Q: The target is a DUF2541 domain-containing protein from Sphingomonadales, with this sequence: MKILPFLVLSLGATALGTATAAQAQAGWRTVGYKTVSRGSDRDTINLRGNMRDRQIRVCALNRPIHFTRLTVRFQNGGVQDLPVRRILNAGTCTAPQKLNGQRRNIAAVNMTYSRFAPGTLPIIRVQAR

The starting minibinder is: MSEEERRVRELVAEMERLLREGKADEALRIAEENRPFFAAVYGRLSEESQRKIREVLDAINEALEQ

The predicted pose of the binder on its target:
Amino acid sequence: MKILPFLVLSLGATALGTATAAQAQAGWRTVGYKTVSRGSDRDTINLRGNMRDRQIRVCALNRPIHFTRLTVRFQNGGVQDLPVRRILNAGTCTAPQKLNGQRRNIAAVNMTYSRFAPGTLPIIRVQAR
Amino acid sequence: MSEEERRVRELVAEMERLLREGKADEALRIAEENRPFFAAVYGRLSEESQRKIREVLDAINEALEQ
């Protein structure tokens, strides 16, 4: 019986990717990744900015990040400071932040952070909805 | 090479291929589907594999920005 080989392929391809995508129905989209620049206390993440969003959050992927300032620049040139008050642990995100107005196109996120201990560069993930 | 390291290299290679094909949104989907895995294993990976993850994610962002 040669039916088993096709079942193994189906299992490997289907089980992990599809279920994960279905469980992310909370409406958050990842709109950018940024590795912290070596030797800098600030970075900018430029975004596609083709969607109107109501909220933004910023997440630490691989190590803790202490933001000292976080601002959003909109496509029309407006700027909004986002309150940040604590260190994000690896794998966590800021609380959702409402964007001024109703739905805004985000052009960039500007970040300033505290010095990092030596080691791997932090990876930042930006989400919007 | 460990199984975790091998899997990371396979995923990175797939995202790099998608980027070469102009499919940045599909590369992003792979990154997001495997984010929990990348986050869980990151500290155990070699420096080279860590660098490959950082570089491919940065490249996805650059491609999306375009």
């Amino acid at each position: 019986m040669k039916i088993l080989p096709f079942l193994v392929l189906s299992l490997g391809a289907t089980a992990l990717g599809t279920a994960t995508a279905a469980q992310a129905q909370a409406g958050w989209r990842t709109v950018g990744y940024k590795t912290v620049s070596r030797g800098s206390d600030r970075d900018t993440i430029n975004l596609r900015g083709n969607m109107r969003d109501r909220q933004i959050r910023v997440c630490a992927l691989n190590r803790p990040i202490h933001f000292t300032r976080l601002t959003v620049r909109f496509q029309n040139g407006g700027v909004q400071d986002l309150p940040v008050r604590r260190i994000l642990n690896a794998g966590t995100c800021t609380a959702p932040q409402k964007l001024n107005g109703q739905r805004r196109n985000i052009a960039a996120v500007n970040m300033t952070y505290s010095r990092f201990a030596p080691g791997t560069l932090p990876i930042i993930r930006v989400q919007a909805r | 090479m460990s199984e975790e390291e091998r899997r990371v290299r396979e995923l990175v290679a797939e995202m790099e291929r998608l980027l070469r094909e102009g499919k940045a949104d599909e590369a992003l989907r792979i990154a997001e589907e495997n984010r929990p895995f990348f986050a869980a294993v990151y500290g155990r990976l070699s420096e080279e594999s860590q660098r490959k993850i950082r570089e491919v994610l940065d490249a996805i962002n650059e491609a999306l920005e375009q």

A: All the structures and binding effects discussed here come from a prediction model, not from laboratory measurement.

Q: The first step is D58E. In the binder's third helix, Asp58 hydrogen-bonds to the backbone and side chain of target Thr35. What does a longer acid do?

A: It is predicted to be very damaging, and the model finds no reliable binding arrangement. The charge is unchanged, so the extra carbon probably carries the carboxylate past its partners.

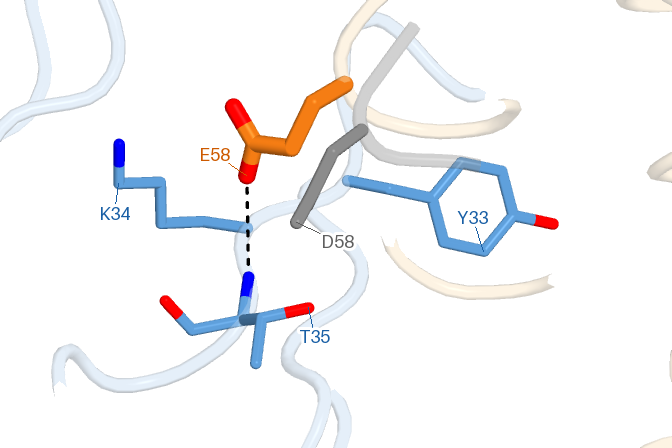
D58E beside target Tyr33, Lys34 and Thr35, with the old side chain gray, the new one orange and target residues blue. The close-ups each come from a single predicted structure, whose polar contacts are dashed; the discussion ignores those that don't recur across predictions.

Q: What about A31L/E65G? Binder Ala31 grazes target Tyr33, and binder Glu65 rests against target Asn46.

A: This design is far less likely to bind, by the model, and has no dependable placement. Leucine may crowd the interface or glycine may loosen the helix end, but the two effects can't be separated.

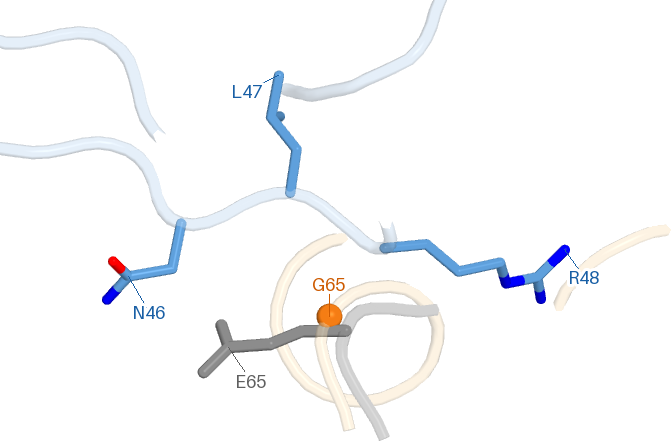
E65G laid onto the earlier design's pose, near target Asn46, Leu47 and Arg48.

Q: In the binder's second helix, Tyr42 hydrogen-bonds to target Asn62 and Thr120 and lies against them and Ile123. How does Y42F fare?

A: Predicted binding is much weaker, with no trustworthy complex. Only the hydroxyl is gone, which suggests that this partly polar patch suits a ring bearing a polar group.

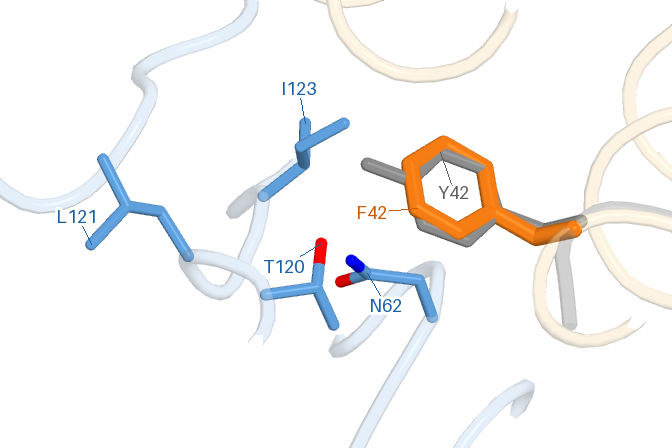
Y42F among target Asn62, Thr120, Leu121 and Ile123.

Q: Next is R35F/P36Q. Binder Arg35 sits against target Arg125, another positive charge, while binder Pro36 has no lasting contact.

A: The pair is predicted to be highly advantageous and becomes the best design so far. Phe35 nestles against target Tyr33, Leu61 and Arg125. Binder Ala39 and Tyr42 now reach target Leu61, and binder Glu32 hydrogen-bonds to target Gln127. The salt bridge from binder Asp25 to target Arg48 is lost, as is binder Leu57's contact with target Ile123. Relieving repulsion, covering nonpolar surface and removing a proline from a helix could all contribute.

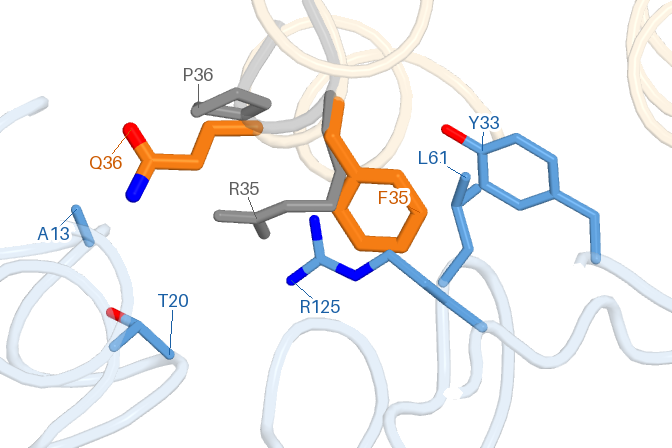
R35F/P36Q, with the old binder laid onto the new pose, near target Tyr33, Leu61 and Arg125.

Q: On that new background, what does E55D do? Binder Glu55 has no consistent partner on the target.

A: The swap is predicted to be harmless but brings no gain, so it isn't kept. Asp55 finds no partner either, which probably explains the indifference.

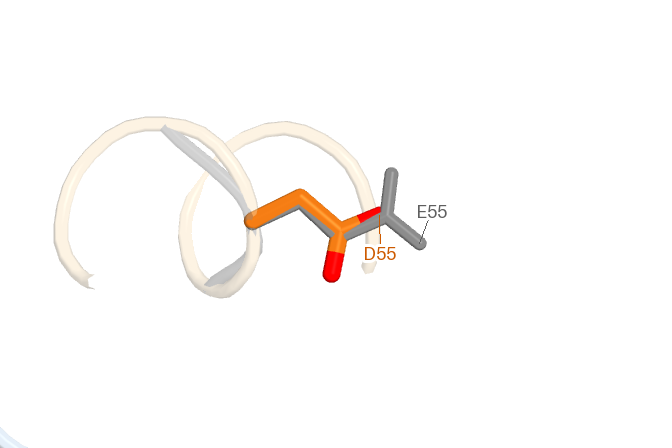
E55D, with the old binder laid onto the new pose and no target residue close enough to draw.

Q: Binder Leu28 leans on target Thr30 and Tyr33. What happens with L28V?

A: The variant is predicted to bind more tightly and is now the best design so far. Val28 only brushes those residues, but binder Glu32 settles against target Arg125 and binder Phe35 against target Cys59. Binder Arg54 loses its hydrogen bond to target Thr120. A side chain with less reach may let neighboring residues seat better.

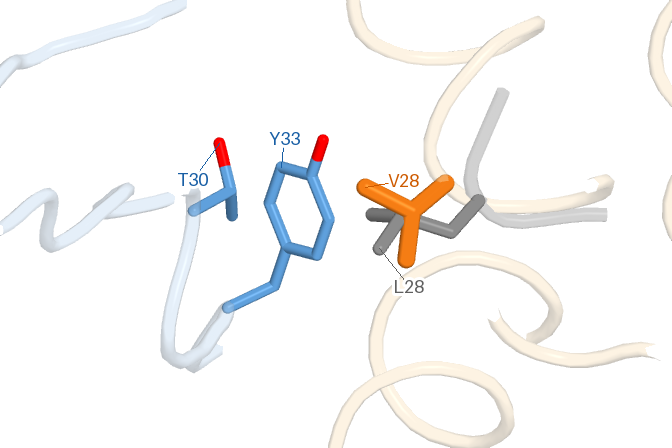
L28V next to target Thr30 and Tyr33.

Q: With Val28 in place, E55D comes up again, and binder Glu55 still lacks a steady contact. What is the result?

A: It is predicted to be tolerated, with essentially no change. Aspartate again doesn't engage the target, and Glu55 stays.

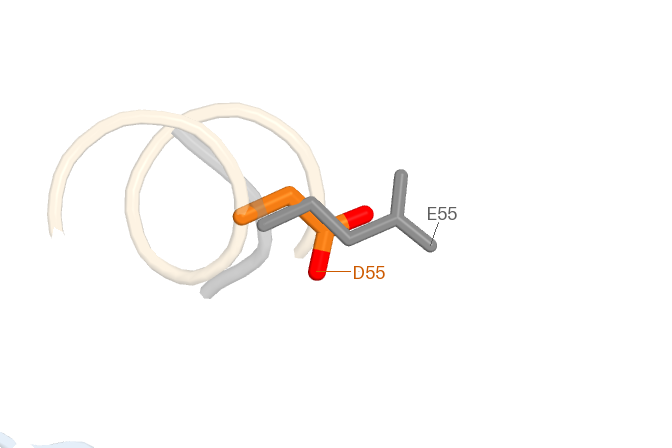
E55D, with no target residue near enough to be shown.

Q: And D58I, at the binder aspartate that hydrogen-bonds to target Thr35?

A: The model expects weaker binding. Ile58 lies against target Lys34 and Thr35, and binder Ala31 loses touch with target Tyr33. Isoleucine's side chain can't form hydrogen bonds, and nonpolar contact apparently doesn't make up for them.

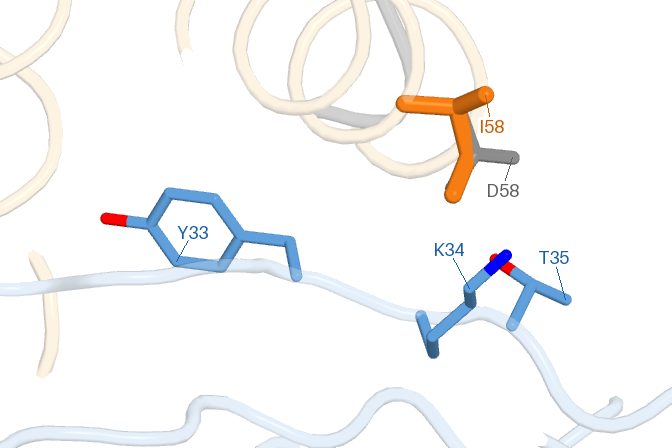
D58I, with the old binder laid onto the new pose, beside target Tyr33, Lys34 and Thr35.

Q: Binder Leu64 hydrogen-bonds through its backbone to target Arg48. What does L64A do?

A: It is predicted to be very harmful. Ala64 keeps only a faint contact with that arginine. Alanine has the same backbone, so the effect is presumably indirect: a longer side chain may hold the helix end in position.

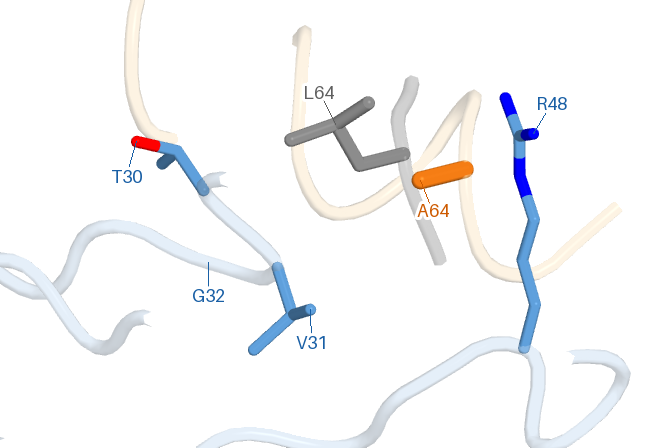
L64A near target Thr30, Val31, Gly32 and Arg48.

Q: How about N61K? Binder Asn61 touches target Tyr33 and hydrogen-bonds to its backbone.

A: Binding becomes far less likely, by the model. Lys61 still touches target Tyr33 but also meets the positive Lys34, and binder Gln36 loses a hydrogen bond to the backbone of target Gly91. Trading the asparagine's hydrogen bond for charge repulsion is the likely cost.

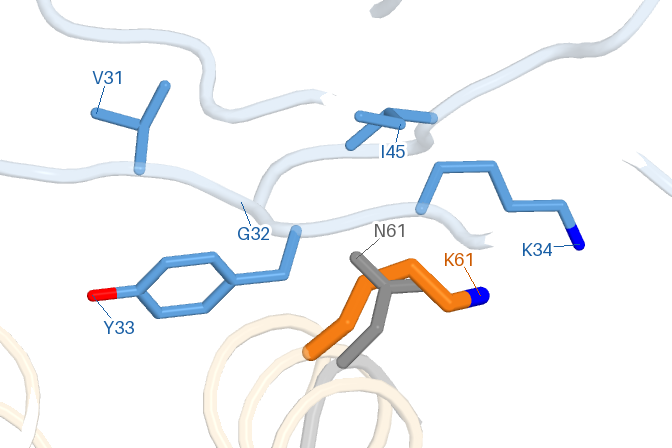
N61K with target Val31, Gly32, Tyr33, Lys34 and Ile45.

Q: Binder Val28 just skims target Thr30 and Tyr33. What comes of V28I?

A: Predicted binding is about the same, so valine stays. Ile28 has no persistent target contact. Binder Glu32 loses its close fit against target Arg125, and binder Asp58 its bond to the backbone of target Thr35. The contacts don't explain why those losses cost so little.

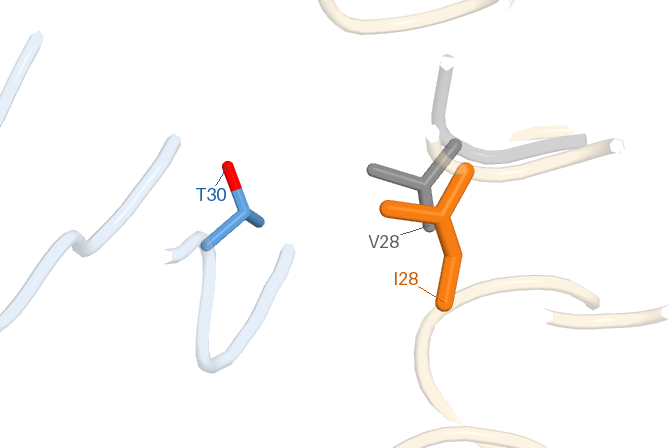
V28I beside target Thr30.

Q: The next step is F35G/N61Q. Binder Phe35 contacts target Tyr33, Cys59, Leu61 and Arg125, and binder Asn61 bonds to the backbone of target Tyr33.

A: Together the swaps are predicted to be severely damaging, leaving no convincing complex. Either the missing ring or the longer amide could be responsible.

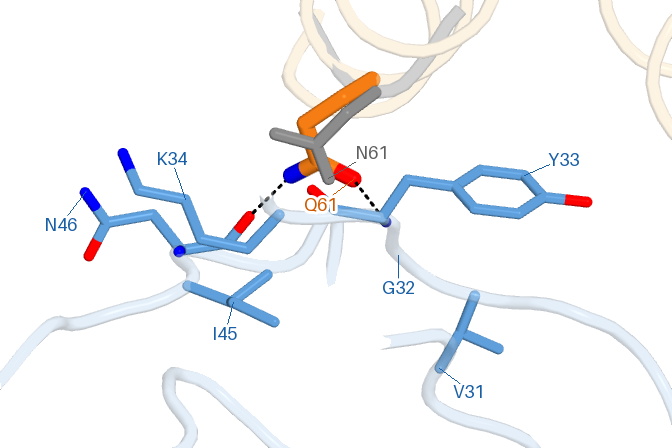
N61Q near target Val31, Gly32, Tyr33 and Lys34.

Q: What about F35G alone, removing the ring from that same patch?

A: It too is predicted to bind far more weakly, with no reliable placement, so this swap suffices without N61Q. Glycine probably leaves the patch uncovered and makes the helix less stable.

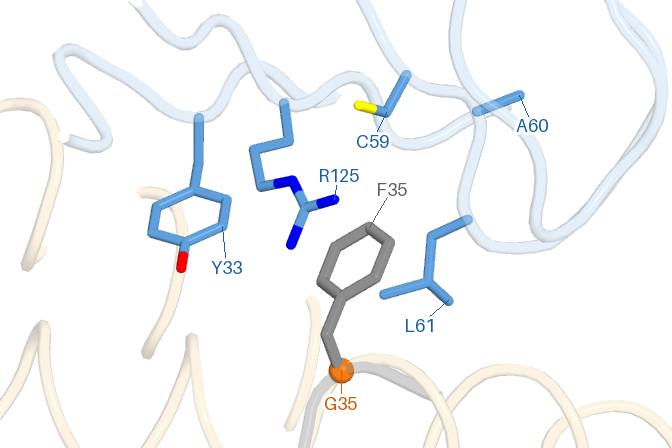
F35G laid onto the earlier design's pose, by target Tyr33, Cys59, Leu61 and Arg125.

Q: Binder Tyr42 now rests on target Leu61, Asn62, Thr120 and Ile123, while binder Glu65 touches target Asn46 and bonds to its backbone. How does Y42D/E65S do?

A: The model rates it much less likely to bind and can't place it with confidence. Both new side chains may be too short to reach the old partners, though neither can be blamed individually.

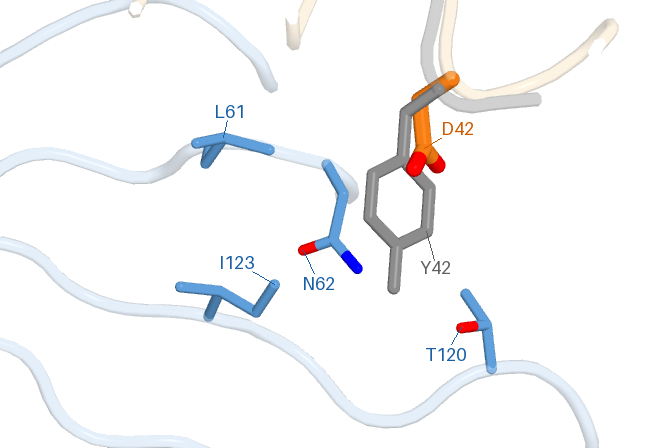
Y42D laid onto the earlier design's pose, with target Leu61, Asn62, Thr120 and Ile123.

Q: And A39M/L64V? Binder Ala39 sits against target Leu61, and binder Leu64 has its backbone bond to target Arg48.

A: That combination is predicted to be very harmful, and no clear arrangement emerges. Methionine might be too bulky for its spot, or valine too short to support the helix end. This step doesn't distinguish them.

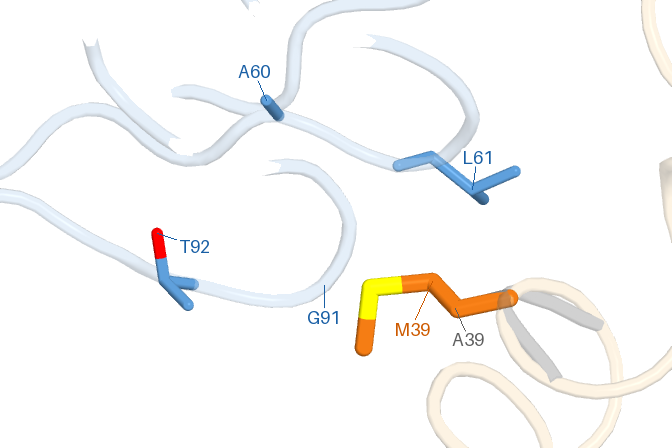
A39M laid onto the earlier design's pose, near target Ala60, Leu61, Gly91 and Thr92.

Q: E65Q turns the binder acid that bonds to the backbone of target Asn46 into an amide. What follows?

A: The swap is predicted to be helpful, giving a new best design so far. Gln65 hydrogen-bonds to the backbones of target Val31 and Arg48 and lies against Leu47. Binder Ala31 and Tyr42 lose contact with target Tyr33 and Leu61, respectively. An amide both donates and accepts hydrogen bonds, which may let it bridge the two stretches of backbone.

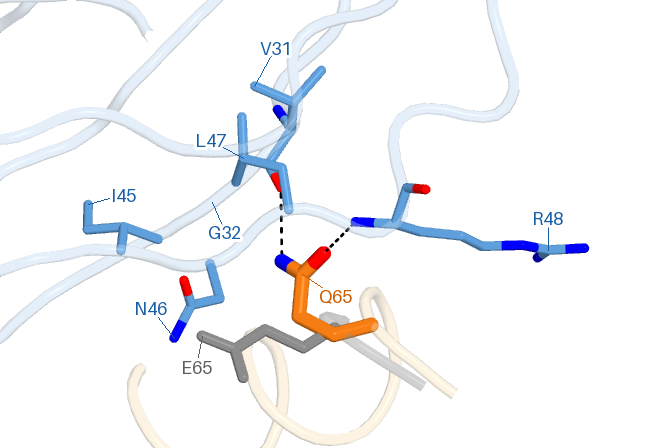
E65Q among target Val31, Asn46, Leu47 and Arg48.

Q: Binder Gln36 hydrogen-bonds to the backbone of target Gly91. What is the effect of Q36G?

A: It is predicted to be tolerated, without benefit, so Gln36 remains. Gly36 makes no regular contact, and binder Phe35 parts from target Cys59. The glutamine's bond seems dispensable, hinting that the earlier gain owed more to Phe35 or to removing proline.

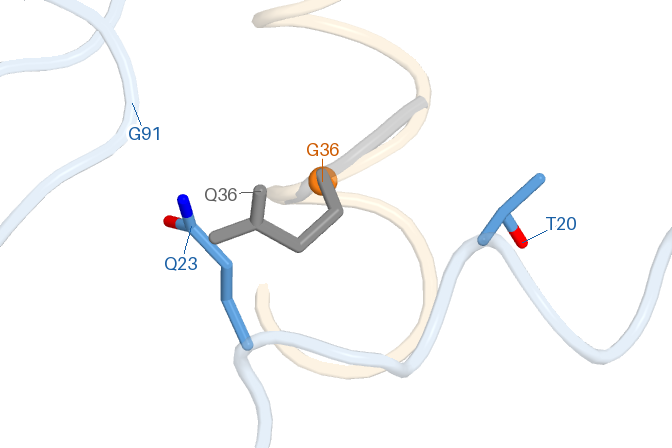
Q36G near target Thr20, Gln23 and Gly91.

Q: What about Y42W, where the binder's tyrosine meets target Asn62, Thr120 and Ile123?

A: The design is about as likely to bind, by the model, and tyrosine is retained. Trp42 still contacts target Asn62 and Ile123, though binder Phe38 leaves target Leu61 and binder Asp58 loses its bond to the backbone of target Thr35. Like tyrosine, tryptophan pairs an aromatic ring with a polar group, which may be why it serves.

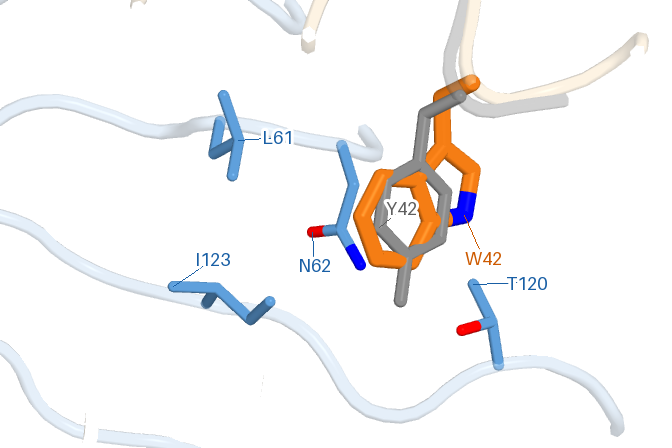
Y42W beside target Leu61, Asn62, Thr120 and Ile123.

Q: Binder Leu64 now lightly touches target Thr30, Val31, Gly32 and Arg48. How does L64M fare?

A: It is predicted to be harmless but no better, so it isn't carried forward. Met64 fits against target Thr30, Val31 and Tyr33, and binder Tyr42 regains a hydrogen bond to target Thr120. However, binder Arg54 nears the like-charged target Arg38, and binder Phe35 loses target Cys59. The gains and losses may cancel.

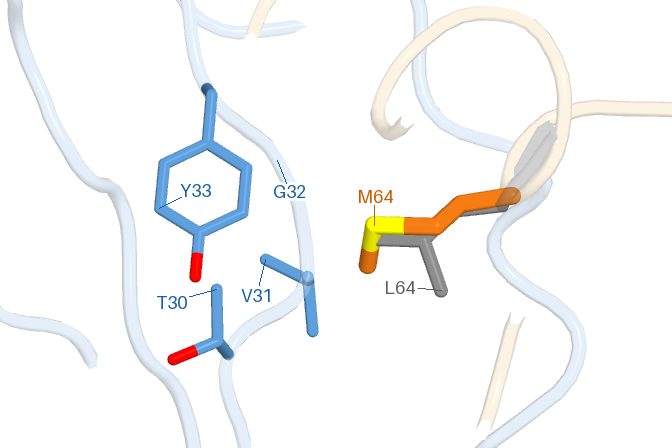
L64M with target Thr30, Val31, Gly32 and Tyr33.

Q: Which design is best overall?

A: The one carrying L28V/R35F/P36Q/E65Q, which has a confidently modelled interface and is predicted to bind far more tightly than the start: MSEEERRVRELVAEMERLLREGKADEAVRIAEENFQFFAAVYGRLSEESQRKIREVLDAINEALQQ

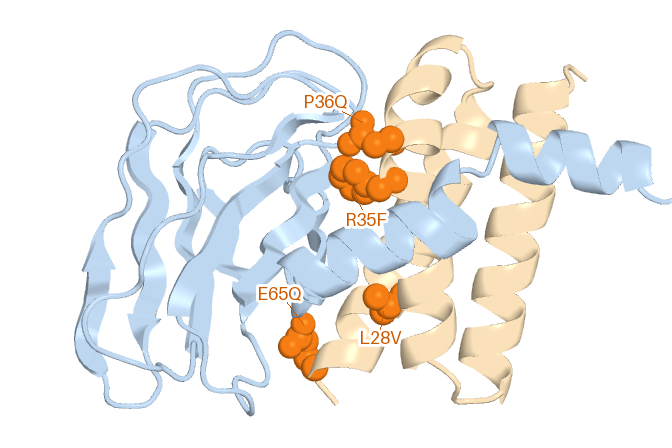
The final complex, with the target pale blue, the binder pale orange and side chains that differ from the start as orange spheres.

Q: What does this target want from a binder?

A: In the binder's second helix, the predictions favor phenylalanine at 35 over target Cys59, Leu61 and Arg125, and tyrosine or tryptophan at 42 against target Asn62 and Ile123. At 28, they prefer valine or isoleucine to leucine. Binder Glu32 adds hydrogen bonds and a salt bridge to target Arg125, though no swap tests it.

In the third helix, they favor polar groups that reach the target's backbone: Asp58 to target Thr35, Asn61 to target Tyr33, and Gln65 to target Val31 and Arg48. Position 64 suits a long nonpolar side chain, leucine or methionine.

Binder positions 36 and 55 tolerate the swaps tried. The predictions disfavor glycine at 35, phenylalanine at 42, a longer or nonpolar residue at 58, alanine at 64, and positive charge facing target Lys34 or, probably, Arg125.